Target, endolytic peptidoglycan transglycosylase RlpA from Alphaproteobacteria: MNFKIRMAMLAVATTGLFSITAMEAQAARCGGASWYALTSRTASGERMNPAGLTAAHKTLPLGTKVKVTNQRNGKSLVVRINDRGPFIKGRVLDLSKGAAQRLGFVGAGHTNVCFTPL

Starting antibody Fv, numbered sequentially along each chain: VH: QVQLVQSGAEVKKPGSSVKVSCKASGYSFTSSEYSWVRQAPGQGLEYLGYIDVDSGFTNYNDKFKGRVTITADKSTSTAYMELSSLRSEDTAVYYCARESINVDHEKEQVWGQGTMVTVSS VL: DVVMTQSPLSLPVTLGQPASISCRSSQSLLYNPGENMLYWFQQRPGQSPRRLIYKASKRASGVPDRFSGSGSGTDFTLKISRVEAEDVGVYYCMQGLKPPYTFGQGTKLEIK

Predicted complex (target, then binder):
């Protein structure tokens, strides 16, 4: 291991490696997603805004931002968790209609997504 | 092709606990939800609760609140249901069932063979 | 809890004839546009249940096309277009909208 050149290149490479490794170590969670258009109050207490960029999740802290990727078309979007659920079987995330429009699955009603907390 | 194999029949005394296992093979254990349903002799189906293995989220039927615990062991691909403070009315066949969290597999549901639990003195 | 009510509870049918089973929920099972969280199960004598229909009208894997589901909101129907000997058993509806998920009482289908 070349000591002097390694120190400079190691600092850059280890910073880059640690950044990449940290992102890779935070495994994406994947599963079925639906969308909903109801305007009732969410678990955070705010009124559901169908045009907003929000989602429901069973356990993530309210206020958590997640990067969601639609596995069918590769589109991505950052949404904020503001509700609990979905509680129907086989779904891991429910998106606002606006988020589903941006992700390109409103017409299908559901898709597989992967998402990572930010 | 997911298969669910449950542990064998058990005879228990009132006031004890039972833990039924449900071993999955053939499909991803972590991409699944596991439900527990029971059937008393000559009776219909009764839902106990479920676990979402990916998130660890559990939900229990309030009828059994405090007596039912559902867990999952990813290292052995096994789901468990434990029922405590057993009574004679808990005599039933206990089933596990698996659902995928992948929308491309939502038409696939698998049930275990059932586990008879008899509660008697 | 959502109450599920089946009718009839006993259904004797002649082989080759149609059969129809009704299920009513105490509240709407619509989740989002076009999705009703209503499921039908078959339990043959001595066997585990198996799912026949999910989301009110969709056939599960390996279910023959003589089985069909219909209905929306609170009223649902399972139909068998031509009953076969292997169809003997108990049929349950279940709601999957609000935990705890709840079953109907069951309908026992018999060949007369």
């Amino acid at each position: 291991m070349n000591f002097k050149i390694r120190m400079a290149m190691l600092a850059v490479a280890t910073t880059g490696l640690f950044s990449i490794t940290a992102m890779e170590a935070q495994a994406a969670r994947c599963g079925g997603a639906s969308w909903y258009a109801l305007t009732s109050r969410t678990a955070s207490g705010e009124r559901m805004n169908p045009a907003g960029l929000t989602a429901a999740h069973k356990t993530l802290p309210l206020g958590t931002k997640v990067k969601v990727t639609n596995q069918r078309n590769g589109k991505s979007l950052v949404v904020r968790i503001n509700d609990r659920g979905p509680f129907i079987k086989g779904r891991v995330l429910d998106l606002s209609k606006g988020a589903a429009q941006r992700l390109g699955f409103v017409g299908a009603g559901h898709t597989n997504v992967c998402f990572t907390p930010l | 092709q997911v298969q669910l194999v449950q542990s064998g029949a058990e005879v228990k005394k009132p006031g004890s606990s039972v833990k039924v296992s449900c071993k999955a093979s053939g499909y991803s254990f972590t991409s699944s939800e596991y439900s527990w349903v029971r059937q008393a002799p000559g009776q219909g189906l009764e839902y106990l609760g479920y676990i979402d293995v990916d998130s660890g989220f559990t939900n229990y039927n309030d009828k059994f609140k405090g007596r039912v615990t559902i867990t999952a062991d990813k290292s052995t691909s096994t789901a468990y249901m434990e029922l405590s403070s057993l009574r004679s009315e808990d005599t039933a066949v206990y089933y596990c069932a698996r659902e995928s969290i992948n929308v491309d597999h939502e038409k696939e549901q698998v049930w275990g063979q059932g586990t008879m639990v008899t509660v008697s003195s | 809890d959502v109450v599920m009510t089946q009718s009839p509870l006993s259904l004797p049918v002649t082989l080759g004839q149609p059969a129809s089973i009704s299920c009513r929920s105490s509240q709407s099972l619509l989740y989002n546009p076009g999705e009703n969280m209503l499921y039908w199960f078959q339990q043959r004598p001595g066997q585990s249940p198996r799912r026949l229909i999910y989301k009110a009208s969709k056939r599960a894997s390996g279910v023959p096309d003589r089985f069909s589901g219909s209905g929306s909101g609170t009223d649902f129907t399972l139909k068998i277009s031509r009953v076969e000997a292997e169809d003997v058993g108990v049929y349950y509806c279940m709601q999957g909208l609000k935990p705890p998920y709840t079953f109907g009482q069951g309908t026992k289908l018999e060949i007369k």

All structures and binding outcomes here are computed, and none has been measured.

## Step 1: heavy-chain E99K

Heavy-chain E99, in CDR-H3, rests against target K89, and E99K reverses its charge. Predicted affinity falls sharply, so the starting design remains the baseline. The lysine lies against target K89 and G90, where the two positive charges probably repel.

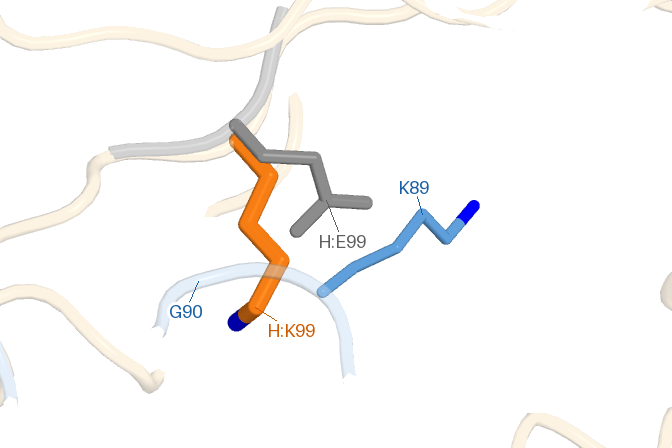
Heavy-chain E99K, with the old side chain in gray, the new one in orange, and target K89 and G90 in blue. Only one of the repeated predictions is pictured each time, with dashes for its possible hydrogen bonds; the discussion ignores those that don't recur across predictions.

## Step 2: heavy-chain E99D

E99D keeps the acid beside target K89 but shortens it by one carbon. It comes out ahead in the prediction and joins the baseline. Aspartate forms a salt bridge with K89, suggesting that the shorter side chain places its charge better. Light-chain CDR-L1 also gains contacts with target S34, G109 and H110.

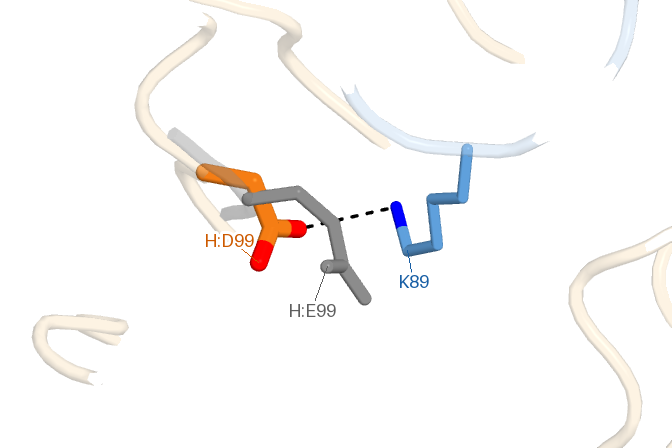
Heavy-chain E99D beside target K89.

## Step 3: heavy-chain N102L

In CDR-H3, N102L replaces an amide that hydrogen-bonds to target N112 with a nonpolar group of similar size. The substitution is predicted to be very harmful and is dropped. Leucine cannot make that bond, which may explain the loss, but its placement is too uncertain to interpret.

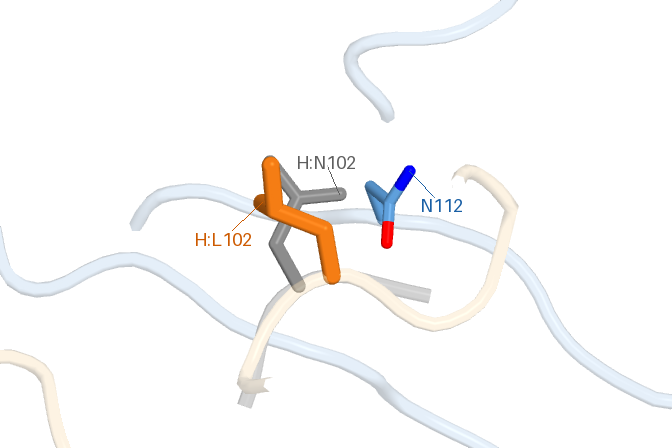
Heavy-chain N102L with target N112.

## Step 4: heavy-chain D52F

Heavy-chain D52, in CDR-H2, forms a salt bridge with target K58, and D52F puts an aromatic ring in its place. Predicted affinity rises, and the baseline now carries D52F and E99D. The ring sits against target K58, G90 and V92. Covering this partly nonpolar patch appears to be worth more than the charge pair.

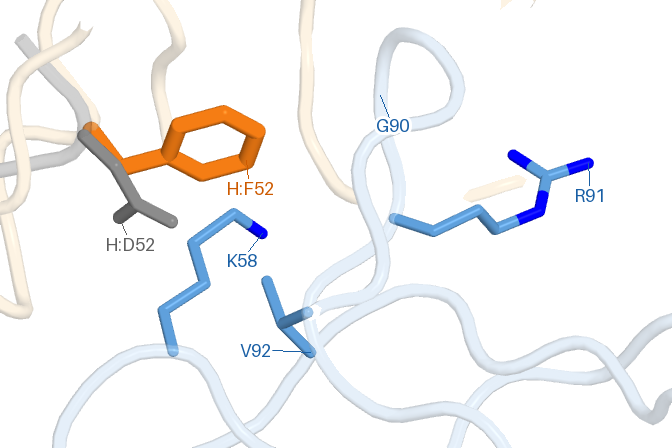
Heavy-chain D52F with target K58, G90, R91 and V92.

## Step 5: heavy-chain D54Y

D54Y introduces a bulky ring at a CDR-H2 position that only grazes target R29 in the baseline. The variant comes out far behind in the prediction and is set aside. Tyrosine merely brushes target A27 and A28, while heavy-chain F52 loses target K58 and G90 and heavy-chain E33 loses its salt bridge to target K89. The added bulk may shift the binder's seating.

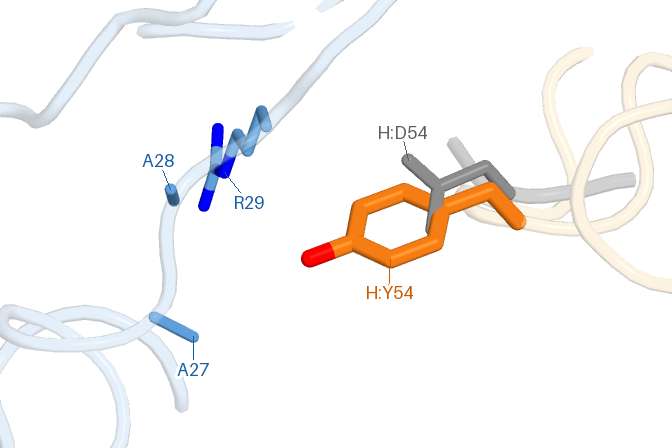
Heavy-chain D54Y near target A27, A28 and R29, with the old binder laid onto the new pose.

## Step 6: heavy-chain F57Y

F57Y adds a hydroxyl to the CDR-H2 ring that lies on target K58, T59 and F87. It is predicted to be harmless but no help, so the baseline keeps phenylalanine. Tyrosine retains K58 and T59 without F87, and either ring seems to serve.

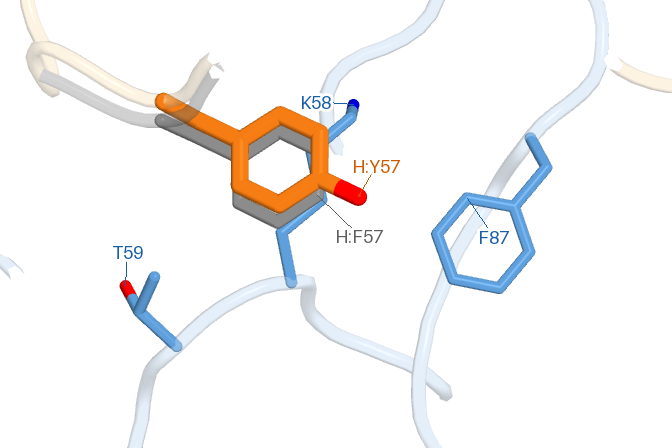
Heavy-chain F57Y with target K58, T59 and F87.

## Step 7: light-chain G96Q

Light-chain G96, in CDR-L3, shares a backbone-to-backbone hydrogen bond with target K89, and G96Q gives it a side chain. Predicted affinity falls steeply, and glycine stays. Glutamine loses the bond and makes only glancing contact with target I88 and K89, while heavy-chain F52 and I101 lose some packing. There is probably too little room for it.

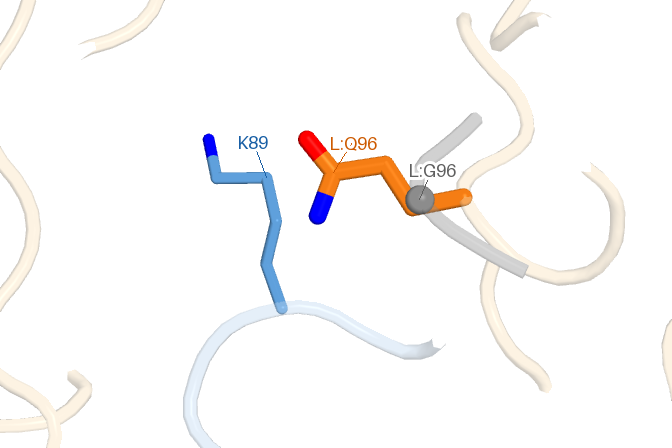
Light-chain G96Q beside target K89.

## Step 8: heavy-chain S35W

S35W exchanges a small CDR-H1 serine, hydrogen-bonded to target K89, for tryptophan. This is predicted to be strongly harmful and is not kept. The ring touches K89 without the hydrogen bond, light-chain M37 loses contact with K89, and heavy-chain F52 parts from target K58 and G90. Crowding around K89 is the likely cause.

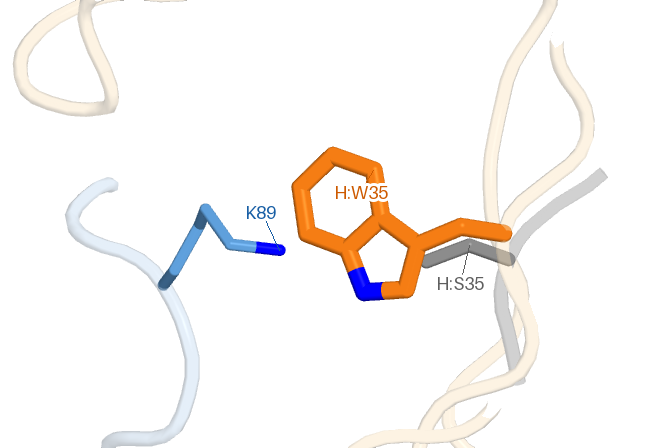
Heavy-chain S35W beside target K89.

## Step 9: light-chain Y101W

Light-chain Y101, in CDR-L3, leans on target K89 and hydrogen-bonds to the backbone of F87 and K89. Y101W enlarges the ring and removes its hydroxyl. In the prediction it comes out behind, leaving the baseline unchanged. Tryptophan contacts target I88 and K89, but this packing apparently cannot replace the lost bonds.

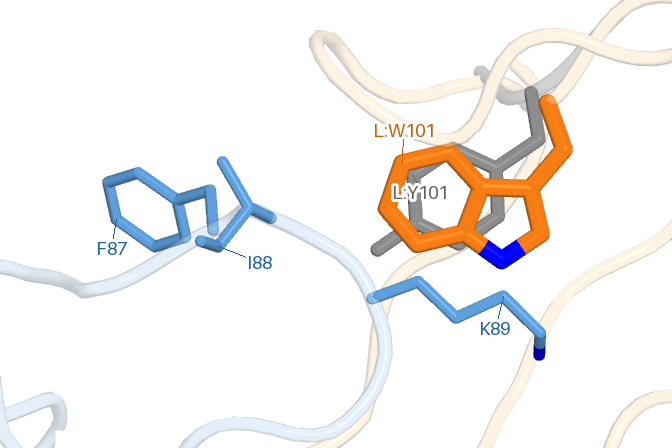
Light-chain Y101W with target F87, I88 and K89.

## Step 10: light-chain Y31D

In CDR-L1, light-chain Y31 fits against target S34, Y36, I88 and D94 and hydrogen-bonds to D94. Y31D replaces it with a short acid. Predicted affinity falls a long way, so tyrosine remains. Aspartate keeps I88 and pairs with target R91, but heavy-chain E106 loses its own salt bridge to R91, and heavy-chain S35 its bond to target K89. Losing the ring probably hurts, and a negative charge near target D94 may add to the cost.

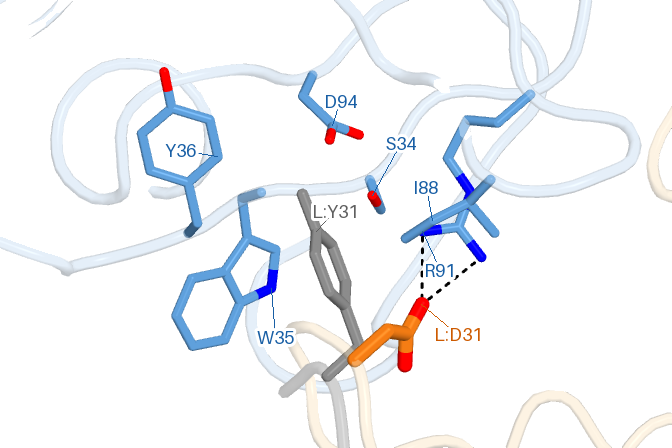
Light-chain Y31D with target S34, Y36, I88, R91 and D94.

## Step 11: light-chain E35D

E35D shortens a CDR-L1 acid that forms a salt bridge with target R91 and hydrogen bonds with target S34 and H110. Predicted affinity is about level, and the baseline retains glutamate. Aspartate keeps only the hydrogen bond to H110, so the other contacts seem to contribute little.

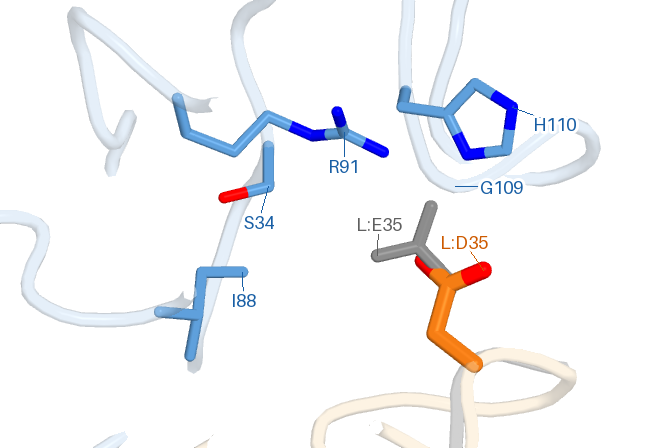
Light-chain E35D with target S34, R91 and H110.

## Step 12: light-chain Y31R

Y31R puts a long, positive side chain where tyrosine meets target S34, Y36, I88 and D94. It is predicted to be harmful and is not carried forward. Arginine touches I88 and forms a salt bridge with D94, but gives up S34 and Y36. The complementary charge may only partly make up for the ring.

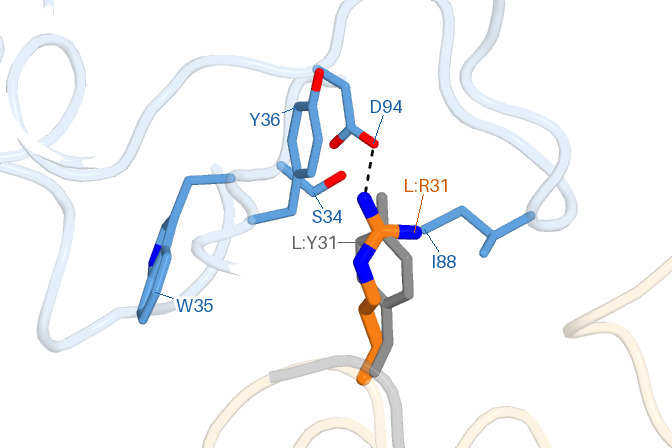
Light-chain Y31R with target S34, Y36, I88 and D94.

## Step 13: light-chain Y31N

Y31N trades the same tyrosine, with its broad packing and bond to target D94, for a small neutral amide. The variant comes out behind in the prediction, and the baseline holds. Asparagine just skims target I88. Neighboring light-chain N32 gains contacts with target Y36 and A37, but these apparently do not compensate for the missing ring.

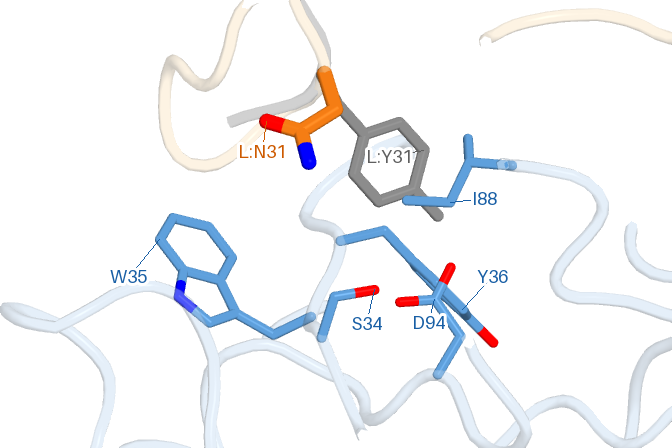
Light-chain Y31N with target S34, Y36, I88 and D94.

## Step 14: heavy-chain F52N

F52N places a small polar residue where the CDR-H2 ring covers target K58, G90 and V92. Predicted affinity falls, so phenylalanine is retained. Asparagine has only faint contact with V92. Both it and aspartate trail phenylalanine, which points to nonpolar bulk as the useful property here.

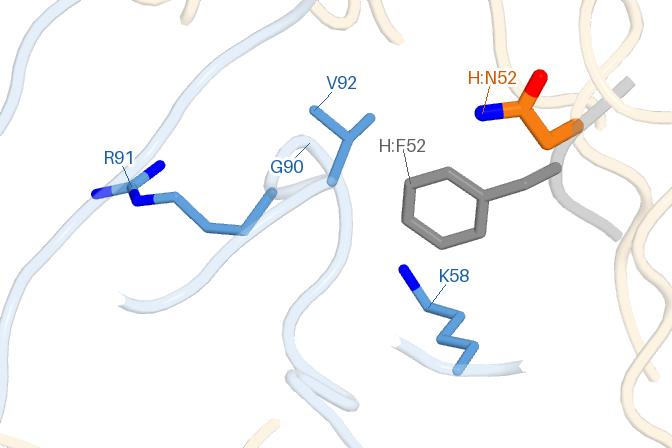
Heavy-chain F52N with target K58, G90, R91 and V92.

## Step 15: light-chain L97V

L97V trims a CDR-L3 leucine that has marginal contact with target F87 and I88. The substitution is predicted to be helpful and enters the baseline. Valine touches the same residues just as lightly, so its own contacts do not explain the gain. An adjustment of CDR-L1 may contribute: light-chain N32 and E35 gain contacts with target S34 as light-chain Y31 leaves it, and the backbone of light-chain G34 bonds to target H110.

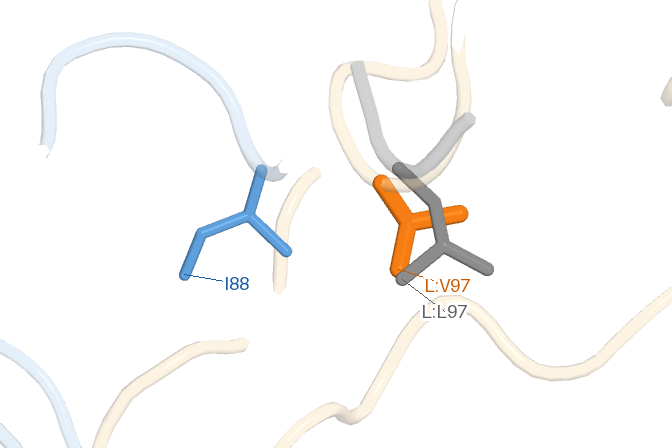
Light-chain L97V beside target I88.

## The resulting design

The best design combines heavy-chain D52F and E99D with light-chain L97V. It comes out far ahead of the start in the prediction, and its interface is modelled with confidence.

Final sequence: VH: QVQLVQSGAEVKKPGSSVKVSCKASGYSFTSSEYSWVRQAPGQGLEYLGYIFVDSGFTNYNDKFKGRVTITADKSTSTAYMELSSLRSEDTAVYYCARDSINVDHEKEQVWGQGTMVTVSS VL: DVVMTQSPLSLPVTLGQPASISCRSSQSLLYNPGENMLYWFQQRPGQSPRRLIYKASKRASGVPDRFSGSGSGTDFTLKISRVEAEDVGVYYCMQGVKPPYTFGQGTKLEIK

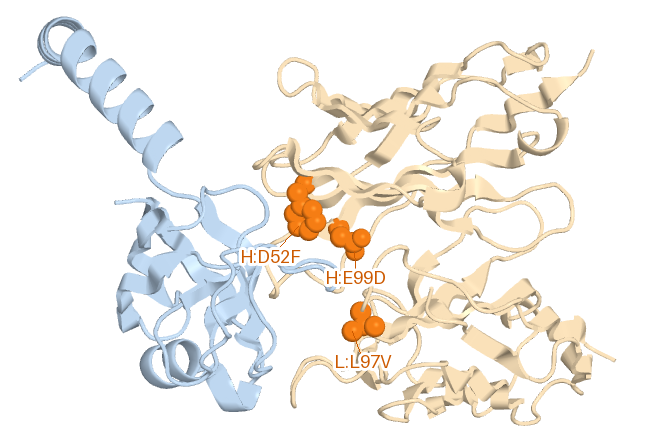
The final complex, with the target in pale blue, the binder in pale orange, and side chains that differ from the start as orange spheres.

## What the predictions favor

The predictions favor a close, polar fit around target K89: a short acid at heavy-chain 99, a small hydrogen-bonding residue at heavy-chain 35, glycine at light-chain 96 and tyrosine at light-chain 101. Positive charge or extra bulk around this lysine is best avoided.

Aromatic rings are preferred at heavy-chain 52, over target K58, G90 and V92, and at light-chain 31, where tyrosine both packs against target I88 and bonds to D94. Heavy-chain 102 does better with an amide facing target N112 than with leucine.

At the margins, valine is favored over leucine at light-chain 97, and tyrosine is strongly disfavored at heavy-chain 54. Heavy-chain 57 accepts phenylalanine or tyrosine, and light-chain 35 accepts either acid. A salt bridge is a poor predicted trade for a well-packed ring at both heavy-chain 52 and light-chain 31.